The target is a transcriptional regulator from Methanolobus sp.

Target sequence: MQEEPLQKLNEKEYNVVKILQTIKVRRSHALVIVALAGRKELKSSEIEKVTGLCQPEVSNTMRDLRKMDWVSVQKDPFVEQKGRPHNLYKLKYPLKTIIKTLEKQILREQHENLKIIAKLKERT

Starting antibody Fv, numbered sequentially along each chain (H: marks heavy, L: marks light, and target residues have no prefix): VH: QVQLKESGPGLVAPSQSLSITCTVSGFLLTLMLVHWVRQPPGKGLEWLGIIYGNGKTAYDSALMSRLSISKDNSKSQVFLKMNSLQSTDTAMYYCASRKLLFEPDQMYWGQGTLVTVSA VL: DVLMTQTPLSLPVSLGDQASISCRSSQILEDDDEGTYLEWYLQKPGQSPKLLIYKASNRASGVPDRFSGSGSGTDFTLKISGVEAEDLGVYYCFQGLHSPLTFGGGTQLEIK

Here is the predicted structure of the unmutated complex.
């Protein structure tokens, strides 16, 4: 009986992370979102291995994603009887839905920028 | 650019209720957490409560029985309501917000609105 | 509730001096997963507060290098190397870990 090897982010996944960083998504959050989008459920330690983030970075990122209601948590059904239960983390929405929310934010930002340009045009 | 602006009643009689609106521009409210903070004249900052992106709230222990924080994501507004006002509730009231997910890591404050509770 | 105790309450300095402000919390400001939820704010006269330091030691965007934060657990320090006139105001520490979230009582930085 052998677990499947847990794979780090691949080149295509890192390209998505880089694109997200271009629109100012924090690197740690982009890494975790992409890691969960490509996989079913992950423990905190597995997120560390997949993304290369340290435990405090993963913890802080997961707090933010839970505060946005983008991540769900459930107990690992196969925990050691005397050990602390491990949490299993999962994205609540497909990556496509998350991207639509990011698009709405970008459009709102550009709308404010266009108001600034409109004020400049009034002065010329 | 994230901007916040508080709008409140100015003068309120004792025992009445306070309603303040924080209007947020330049960022989606679902991607922010928003604090309410007050400052009585000549005194320090007092945290009142918070609303998270998912709509969950937390409040100051002493005030929680008379505080309510809510929001309308589509109007980009956060609301503070406080019942049973007394003169000790006279203060400058601020909303302050932090982006979730996005850089930079910064706290954005409104200019504040003065609420005076006077007979 | 977490009590945040700042010392001194008032700190007179000359321009160019180093200033040091202490903040002590009644509970540890780190969670099980590591992360220090201690922040420093400056409120200049007549203005809204501004974030200086988050997570005990990280400078917020646009904050000059002369501001530095340190500490862990329950003991935290804000240092200002080479105080300038625009640094005048009230400094507050703030804990963001334990509900209800709480500010310190403030430290007035005064120019002698």
């Amino acid at each position: 009986m052998q677990e499947e090897p847990l794979q780090k982010l691949n080149e295509k996944e890192y390209n998505v992370v880089k694109i997200l960083q271009t629109i100012k998504v924090r690197r740690s959050h982009a890494l975790v979102i992409v890691a969960l989008a490509g996989r079913k459920e992950l423990k905190s330690s597995e997120i560390e291995k997949v993304t290369g983030l340290c435990q405090p970075e993963v913890s802080n990122t997961m707090r933010d994603l839970r505060k946005m209601d983008w991540v769900s948590v459930q107990k690992d059904p196969f925990v050691e009887q005397k050990g602390r239960p491990h949490n299993l983390y999962k994205l609540k929405y497909p990556l496509k839905t998350i991207i639509k929310t990011l698009e709405k934010q970008i459009l709102r930002e550009q709308h404010e920028n266009l108001k600034i340009i409109a004020k400049l045009k009034e002065r010329t | 650019q994230v901007q916040l602006k508080e709008s409140g009643p100015g003068l309120v009689a004792p025992s009445q209720s306070l309603s303040i609106t924080c209007t947020v521009s330049g960022f989606l409210l679902t991607l922010m957490l928003v604090h309410w903070v007050r400052q009585p004249p000549g005194k320090g900052l007092e945290w009142l409560g918070i609303i998270y992106g998912n709509g969950k709230t937390a409040y100051d222990s002493a005030l929680m029985s008379r505080l309510s924080i809510s929001k309308d994501n589509s109007k980009s507004q956060v609301f503070l309501k406080m019942n049973s006002l007394q003169s000790t509730d006279t203060a400058m009231y601020y909303c302050a917000s932090r982006k979730l997910l996005f850089e930079p890591d910064q706290m954005y404050w409104g200019q504040g609105t003065l609420v005076t509770v006077s007979a | 509730d977490v009590l945040m105790t700042q010392t001194p309450l008032s700190l007179p300095v000359s321009l160019g001096d180093q200033a040091s402000i202490s903040c002590r919390s009644s509970q540890i400001l780190e969670d099980d997963d590591e992360g220090t939820y201690l922040e420093w704010y400056l409120q200049k006269p007549g203005q809204s507060p501004k974030l200086l330091i988050y997570k005990a030691s990280n400078r917020a965007s646009g904050v000059p290098d002369r501001f530095s934060g340190s500490g862990s657990g329950t003991d935290f320090t804000l240092k200002i190397s080479g105080v300038e006139a625009e640094d005048l105001g009230v400094y507050y520490c703030f804990q963001g870990l334990h509900s209800p979230l709480t500010f310190g009582g403030g430290t007035q930085l005064e120019i002698k």

Every structure and outcome here is a computer prediction, and nothing was measured in a lab.

The first trial is H:Leu31→Tyr + L:Gly96→Tyr. H:Leu31, in CDR-H1, rests against Trp70, Thr101 and Gln105, while L:Gly96, in CDR-L3, only grazes Arg63. In simulations of the complex, the variant is predicted to bind far less favorably than the starting design, which stays in place. No reliable binding pose emerges. One or both of the bulky rings may lack room, but their effects cannot be separated.

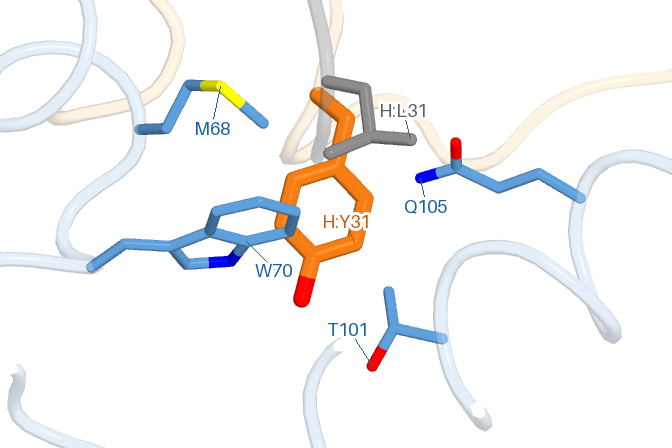
H:Leu31→Tyr near Met68, Trp70, Thr101 and Gln105, with the old side chain in gray, the new one in orange and target residues in blue. Throughout, dashed lines are the polar contacts of just the one model drawn; a bond that most other predictions lack is treated as absent in the text.

The next trial, L:Gly35→Ile, changes a CDR-L1 residue that has no consistent contact with the target. Looking at this mutation, the predicted binding verdict is strongly favorable, and it is carried forward. The isoleucine lies against Asn60 on a target helix, and the framework residue H:Ser76 gains a hydrogen bond to Arg108. Glycine has no side chain to offer, so the branched hydrocarbon probably covers surface that was going unused. It may also stiffen the loop.

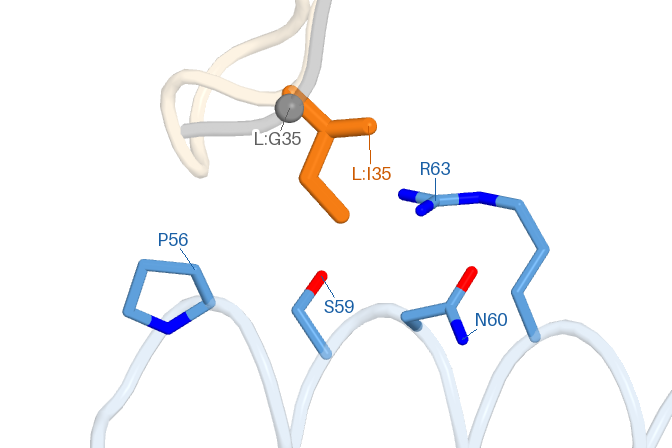
L:Gly35→Ile beside Pro56, Ser59, Asn60 and Arg63.

Then comes H:Leu33→Asp + H:Glu103→Gly + L:Tyr37→Trp. H:Leu33, in CDR-H1, brushes Lys67. H:Glu103, in CDR-H3, leans on Arg26 and shares a backbone hydrogen bond with Lys24. L:Tyr37, in CDR-L1, both contacts and hydrogen-bonds to Arg63. My read on this trio is a probable gain in predicted affinity over the best design so far, and all three are kept.

H:Asp33 forms a salt bridge with Lys67. H:Gly103 gives up the Arg26 contact but retains the backbone bond, which needs no side chain. L:Trp37 stays against Arg63, whose hydrogen bond now goes to the backbone of L:Gly96. The new charge pair is a plausible source of the gain, though no mutation is tested alone.

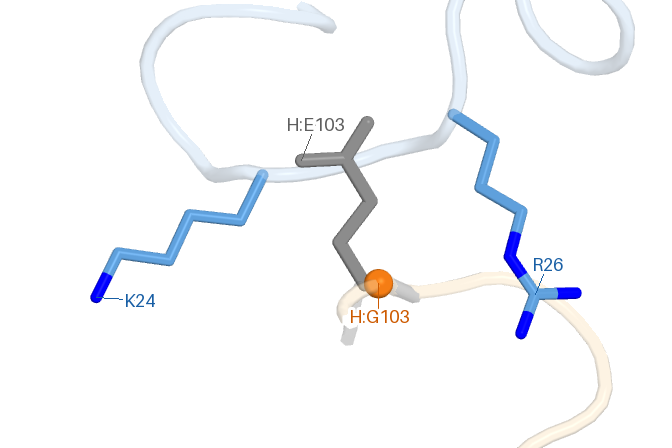
H:Glu103→Gly with Lys24 and Arg26.

In H:Tyr52→Glu + H:Lys99→Ser, the CDR-H2 tyrosine lies against Lys67 and the CDR-H3 lysine has only glancing contact with Arg26. The modeled complex suggests that the pair tightens binding, so both join the best design so far. H:Glu52 still touches Lys67, H:Asp33 adds close contact with that lysine, and the backbone of H:Ser99 hydrogen-bonds to Arg26. Adding an acid and removing a base both likely suit this positively charged surface, although H:Glu52 forms no salt bridge.

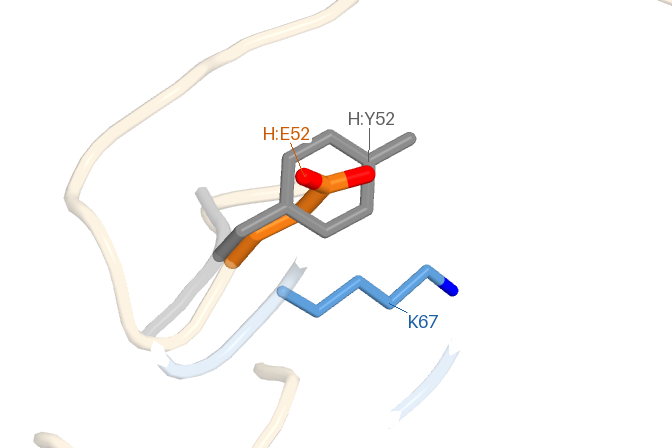
H:Tyr52→Glu next to Lys67.

The following trial is H:Gly53→Glu + H:Phe102→Asp. H:Gly53, in CDR-H2, bonds backbone to backbone with Lys67. H:Phe102, in CDR-H3, nestles among Lys24, Val25, Leu102 and Gln105, and its backbone bonds to Arg26. With these mutations, predicted affinity falls sharply, and they are dropped. The model finds no convincing pose. Burying a charge in a partly hydrophobic site could be costly, as could adding a side chain where backbones meet. Negative charge evidently does not help everywhere.

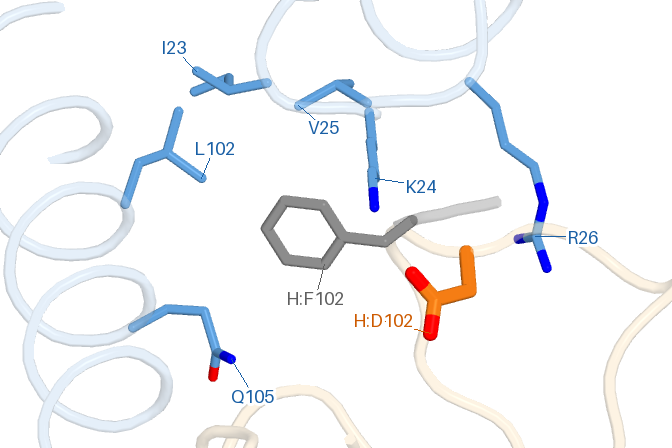
H:Phe102→Asp, laid onto the earlier design's pose, with Ile23, Lys24, Val25, Arg26, Leu102 and Gln105.

H:Gly53→Ser + H:Ser99→Pro + L:Asp32→Asn alters the backbone partners of Lys67 and Arg26, along with a CDR-L1 residue that touches Arg84. What this set does to modeled binding is weaken it greatly, and it is set aside. H:Ser53 bonds to the backbone of Lys67 and touches Met68, and H:Pro99 keeps the bond to Arg26, while L:Asn32 leaves Arg84 and merely skims Gln55. H:Asn54 loses its bond to Arg66, and the backbone bond from H:Phe102 to Arg26 gives way to one from H:Gly103. Strained loops or the lost charge could be responsible.

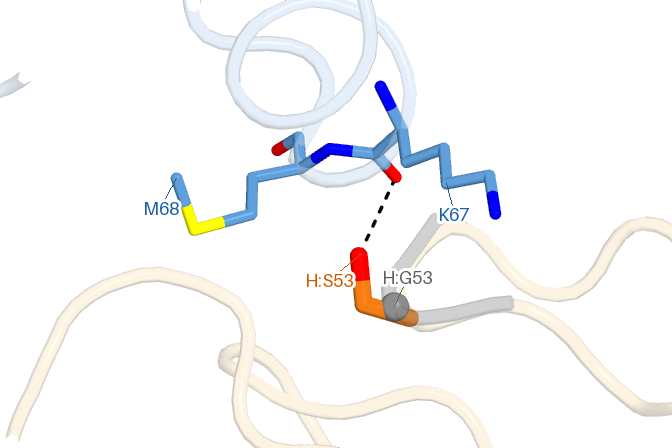
H:Gly53→Ser with Lys67 and Met68.

Next is H:Thr30→Val + L:Lys55→Met. The CDR-H1 threonine lightly touches Met68, and the CDR-L2 lysine hydrogen-bonds to Asn60. In simulations, this variant is predicted to bind less favorably than the best design so far and is not kept. H:Val30 only grazes Met68 and Thr101, L:Met55 touches Asn60 without bonding to it, and H:Leu28 loses contact with Arg108. The pair seems to trade a polar bond for little useful hydrophobic contact.

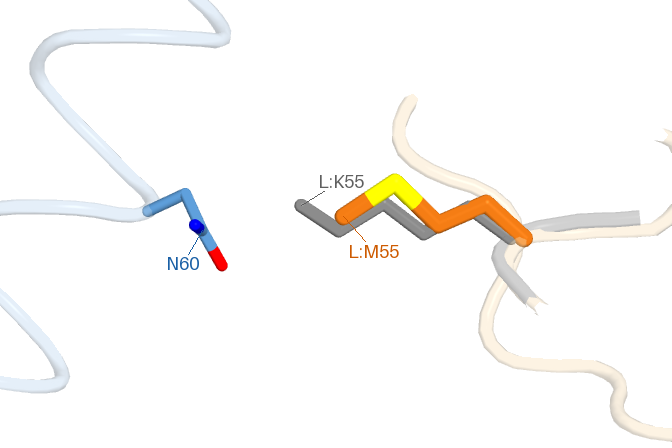
L:Lys55→Met beside Asn60.

H:Asn54→Ile + H:Phe102→Tyr revisits the phenylalanine site near Val25 and Leu102. It also changes a CDR-H2 asparagine that hydrogen-bonds to the backbones of Arg66 and Lys67 and touches Lys67 and Asp69. Looking at this pair, the computed verdict is unfavorable, so neither is adopted. H:Ile54 keeps its contacts and main-chain bond but cannot make the side-chain bonds. H:Tyr102 bonds to Glu109 and leaves Val25, Leu102 and Gln105, while H:Ser99 and H:Gly103 lose their backbone bonds to the target. The hydroxyl may draw the ring out of its site and unsettle CDR-H3.

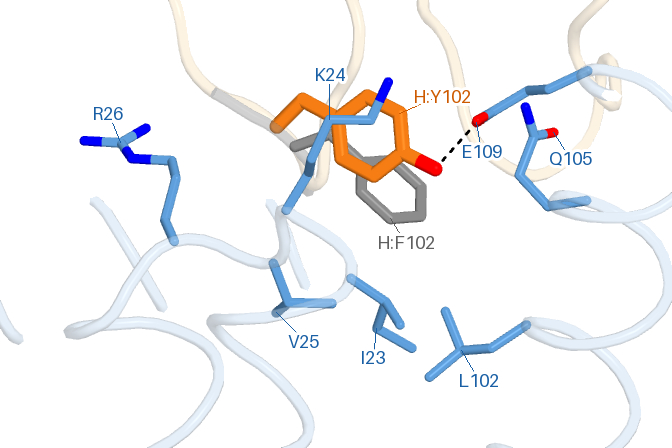
H:Phe102→Tyr with Ile23, Lys24, Val25, Arg26, Leu102, Gln105 and Glu109.

H:Gly53→Met + H:Asn54→Asp changes the neighboring residues that hold the target's backbone around Lys67. My read is a probable large loss in predicted affinity, and the best design so far stands. No dependable pose is found. Methionine may crowd the close backbone approach, and aspartate may be repelled by Asp69, but without a pose these remain guesses.

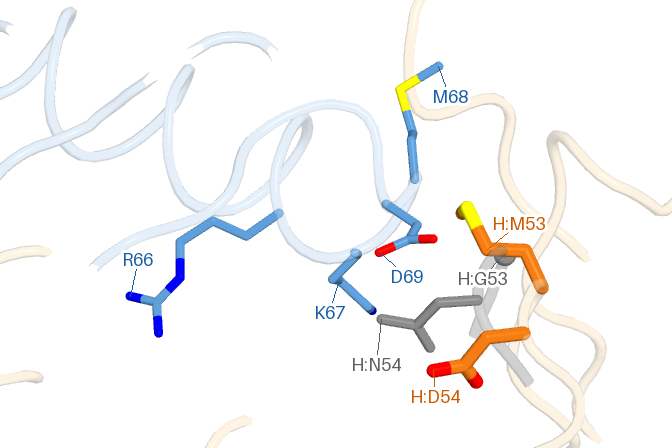
H:Gly53→Met + H:Asn54→Asp with Arg66, Lys67, Met68 and Asp69.

H:Phe102→Lys, on its own, replaces the ring that sits among Lys24, Val25, Leu102 and Gln105. The modeled complex suggests that it loosens binding, so phenylalanine stays. The lysine still touches Lys24 and forms a salt bridge with Glu109, but abandons the rest of the site. As with tyrosine, the backbone bonds of H:Ser99 and H:Gly103 disappear, and H:Leu101 loses contact with His29. An exposed salt bridge apparently cannot repay the loss of a well-seated ring.

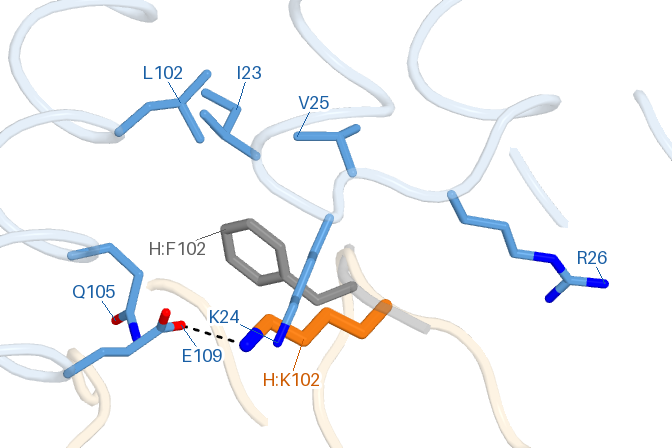
H:Phe102→Lys with Ile23, Lys24, Val25, Arg26, Leu102, Gln105 and Glu109.

In H:Leu28→Met + H:Asn54→Glu, the CDR-H1 leucine lies along Lys104, Gln105 and Arg108 with a backbone bond to Gln105, and the asparagine bonds to Arg66 and Lys67. With this pair, predicted affinity stays about where it was, and neither is carried forward. H:Met28 preserves the leucine's contacts and adds Thr101. H:Glu54 loses the side-chain bonds but keeps the main-chain one. Either both mutations are tolerated or their effects cancel, so the asparagine's side-chain bonds do not appear indispensable.

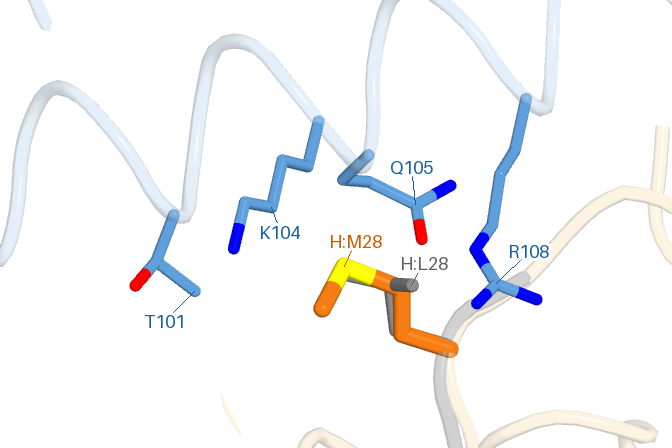
H:Leu28→Met with Thr101, Lys104, Gln105 and Arg108.

H:Leu31→Phe + H:Phe102→Gly changes the leucine resting on Met68, Trp70, Thr101 and Gln105, and the ring beside Val25 and Leu102. What the pair does to computed binding is weaken it severely, and it is discarded. H:Phe31 keeps the leucine's contacts and reaches Leu102, but H:Gly102 only brushes Arg26 and His29. H:Leu101 shifts from Val25 and His29 toward Leu102. A larger neighbor seemingly cannot make up for the missing ring.

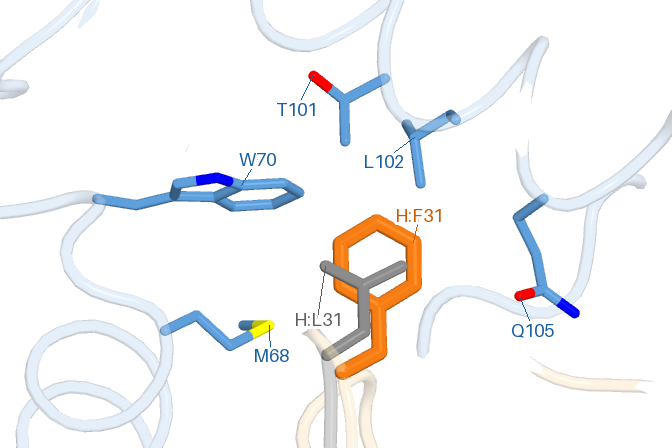
H:Leu31→Phe with Met68, Trp70, Thr101, Leu102 and Gln105.

Another trial is H:Asn54→Thr + H:Phe102→Tyr + L:Ile35→Leu. The old residues bond to Arg66 and Lys67, fill the site by Val25, and cover Pro56 and Asn60, respectively. In simulations, the variant is predicted to bind less favorably than the best design so far, which is retained. L:Leu35 keeps the isoleucine's contacts, and H:Thr54 lacks the asparagine's side-chain bonds. H:Tyr102 again turns to Glu109, with the same losses along CDR-H3. That repeated pattern makes tyrosine the likeliest cause, and a salt bridge gained between L:Asp31 and Arg63 does not rescue the variant.

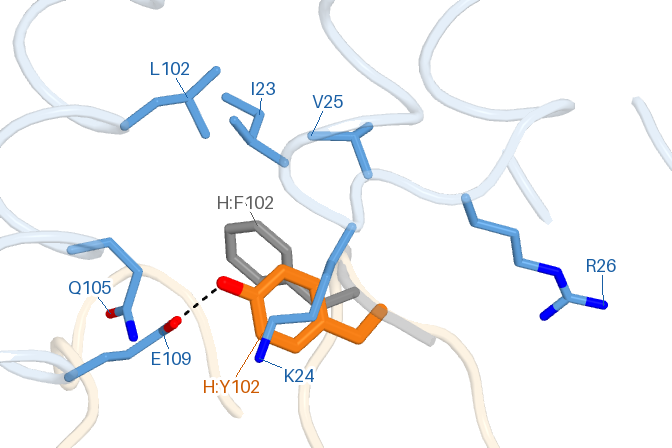
H:Phe102→Tyr in this combination, with Ile23, Lys24, Val25, Arg26, Leu102, Gln105 and Glu109.

H:Leu28→His + H:Leu31→Pro + H:Leu100→Gly replaces the CDR-H1 leucines flanking Gln105 and a CDR-H3 leucine that touches Asp64, Lys67 and Met68 and bonds through its backbone to His29. Looking at this set, the predicted verdict is strongly unfavorable, and it is rejected. The antibody adopts a different pose, in which H:His28 has no lasting contact, H:Pro31 meets Tyr93, and the backbone of H:Gly100 bonds to Asp69, Trp70 and Tyr93. Removing so much hydrophobic surface probably undoes the original fit.

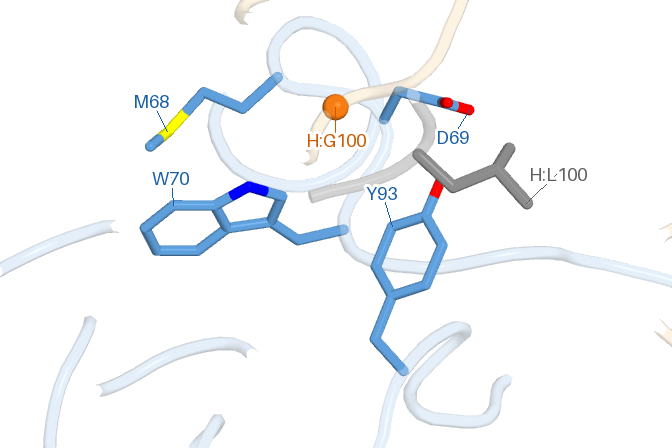
H:Leu100→Gly, with the old binder laid onto the new pose, near Met68, Asp69, Trp70 and Tyr93.

The best design overall carries H:Leu33→Asp + H:Tyr52→Glu + H:Lys99→Ser + H:Glu103→Gly + L:Gly35→Ile + L:Tyr37→Trp. It is predicted to bind far better than the start, with a confidently modeled interface.

Final sequence: VH: QVQLKESGPGLVAPSQSLSITCTVSGFLLTLMDVHWVRQPPGKGLEWLGIIEGNGKTAYDSALMSRLSISKDNSKSQVFLKMNSLQSTDTAMYYCASRSLLFGPDQMYWGQGTLVTVSA VL: DVLMTQTPLSLPVSLGDQASISCRSSQILEDDDEITWLEWYLQKPGQSPKLLIYKASNRASGVPDRFSGSGSGTDFTLKISGVEAEDLGVYYCFQGLHSPLTFGGGTQLEIK

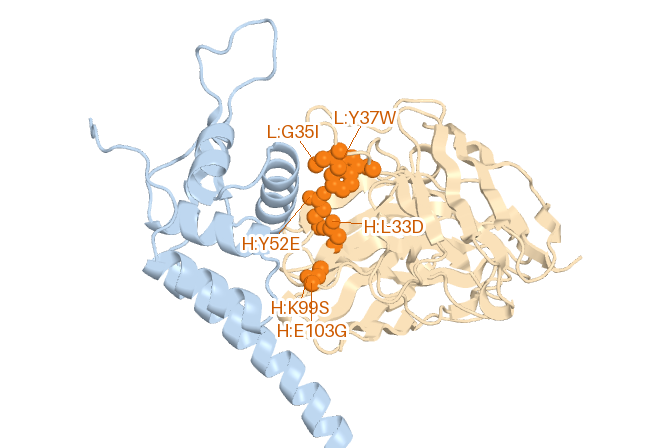
The final complex, with the target in pale blue, the binder in pale orange and side chains that differ from the start as orange spheres.

For this target, the predictions favor a hydrophobic center formed by H:Leu28, H:Leu31, H:Leu100, H:Leu101 and H:Phe102, covering Val25, Met68, Trp70, Leu102 and Gln105. No tested replacement matches phenylalanine at H:102, whereas methionine seems acceptable at H:28. Backbone hydrogen bonds hold CDR-H3 against Lys24 and Arg26, and CDR-H2 against Lys67. Glycine is the safest choice at H:53, although its replacements were only tested in combinations.

Around that center, the predictions favor a branched hydrophobic side chain at L:35 over Pro56 and Asn60, the clearest single gain. They also support acids at H:33 and H:52 facing Lys67, small residues at H:99 and H:103, an aromatic ring at L:37 against Arg63, and a hydrogen-bond donor at L:55 for Asn60. They argue against stripping away the central leucines, adding bulk where backbones meet, or giving up the ring's site to reach Glu109.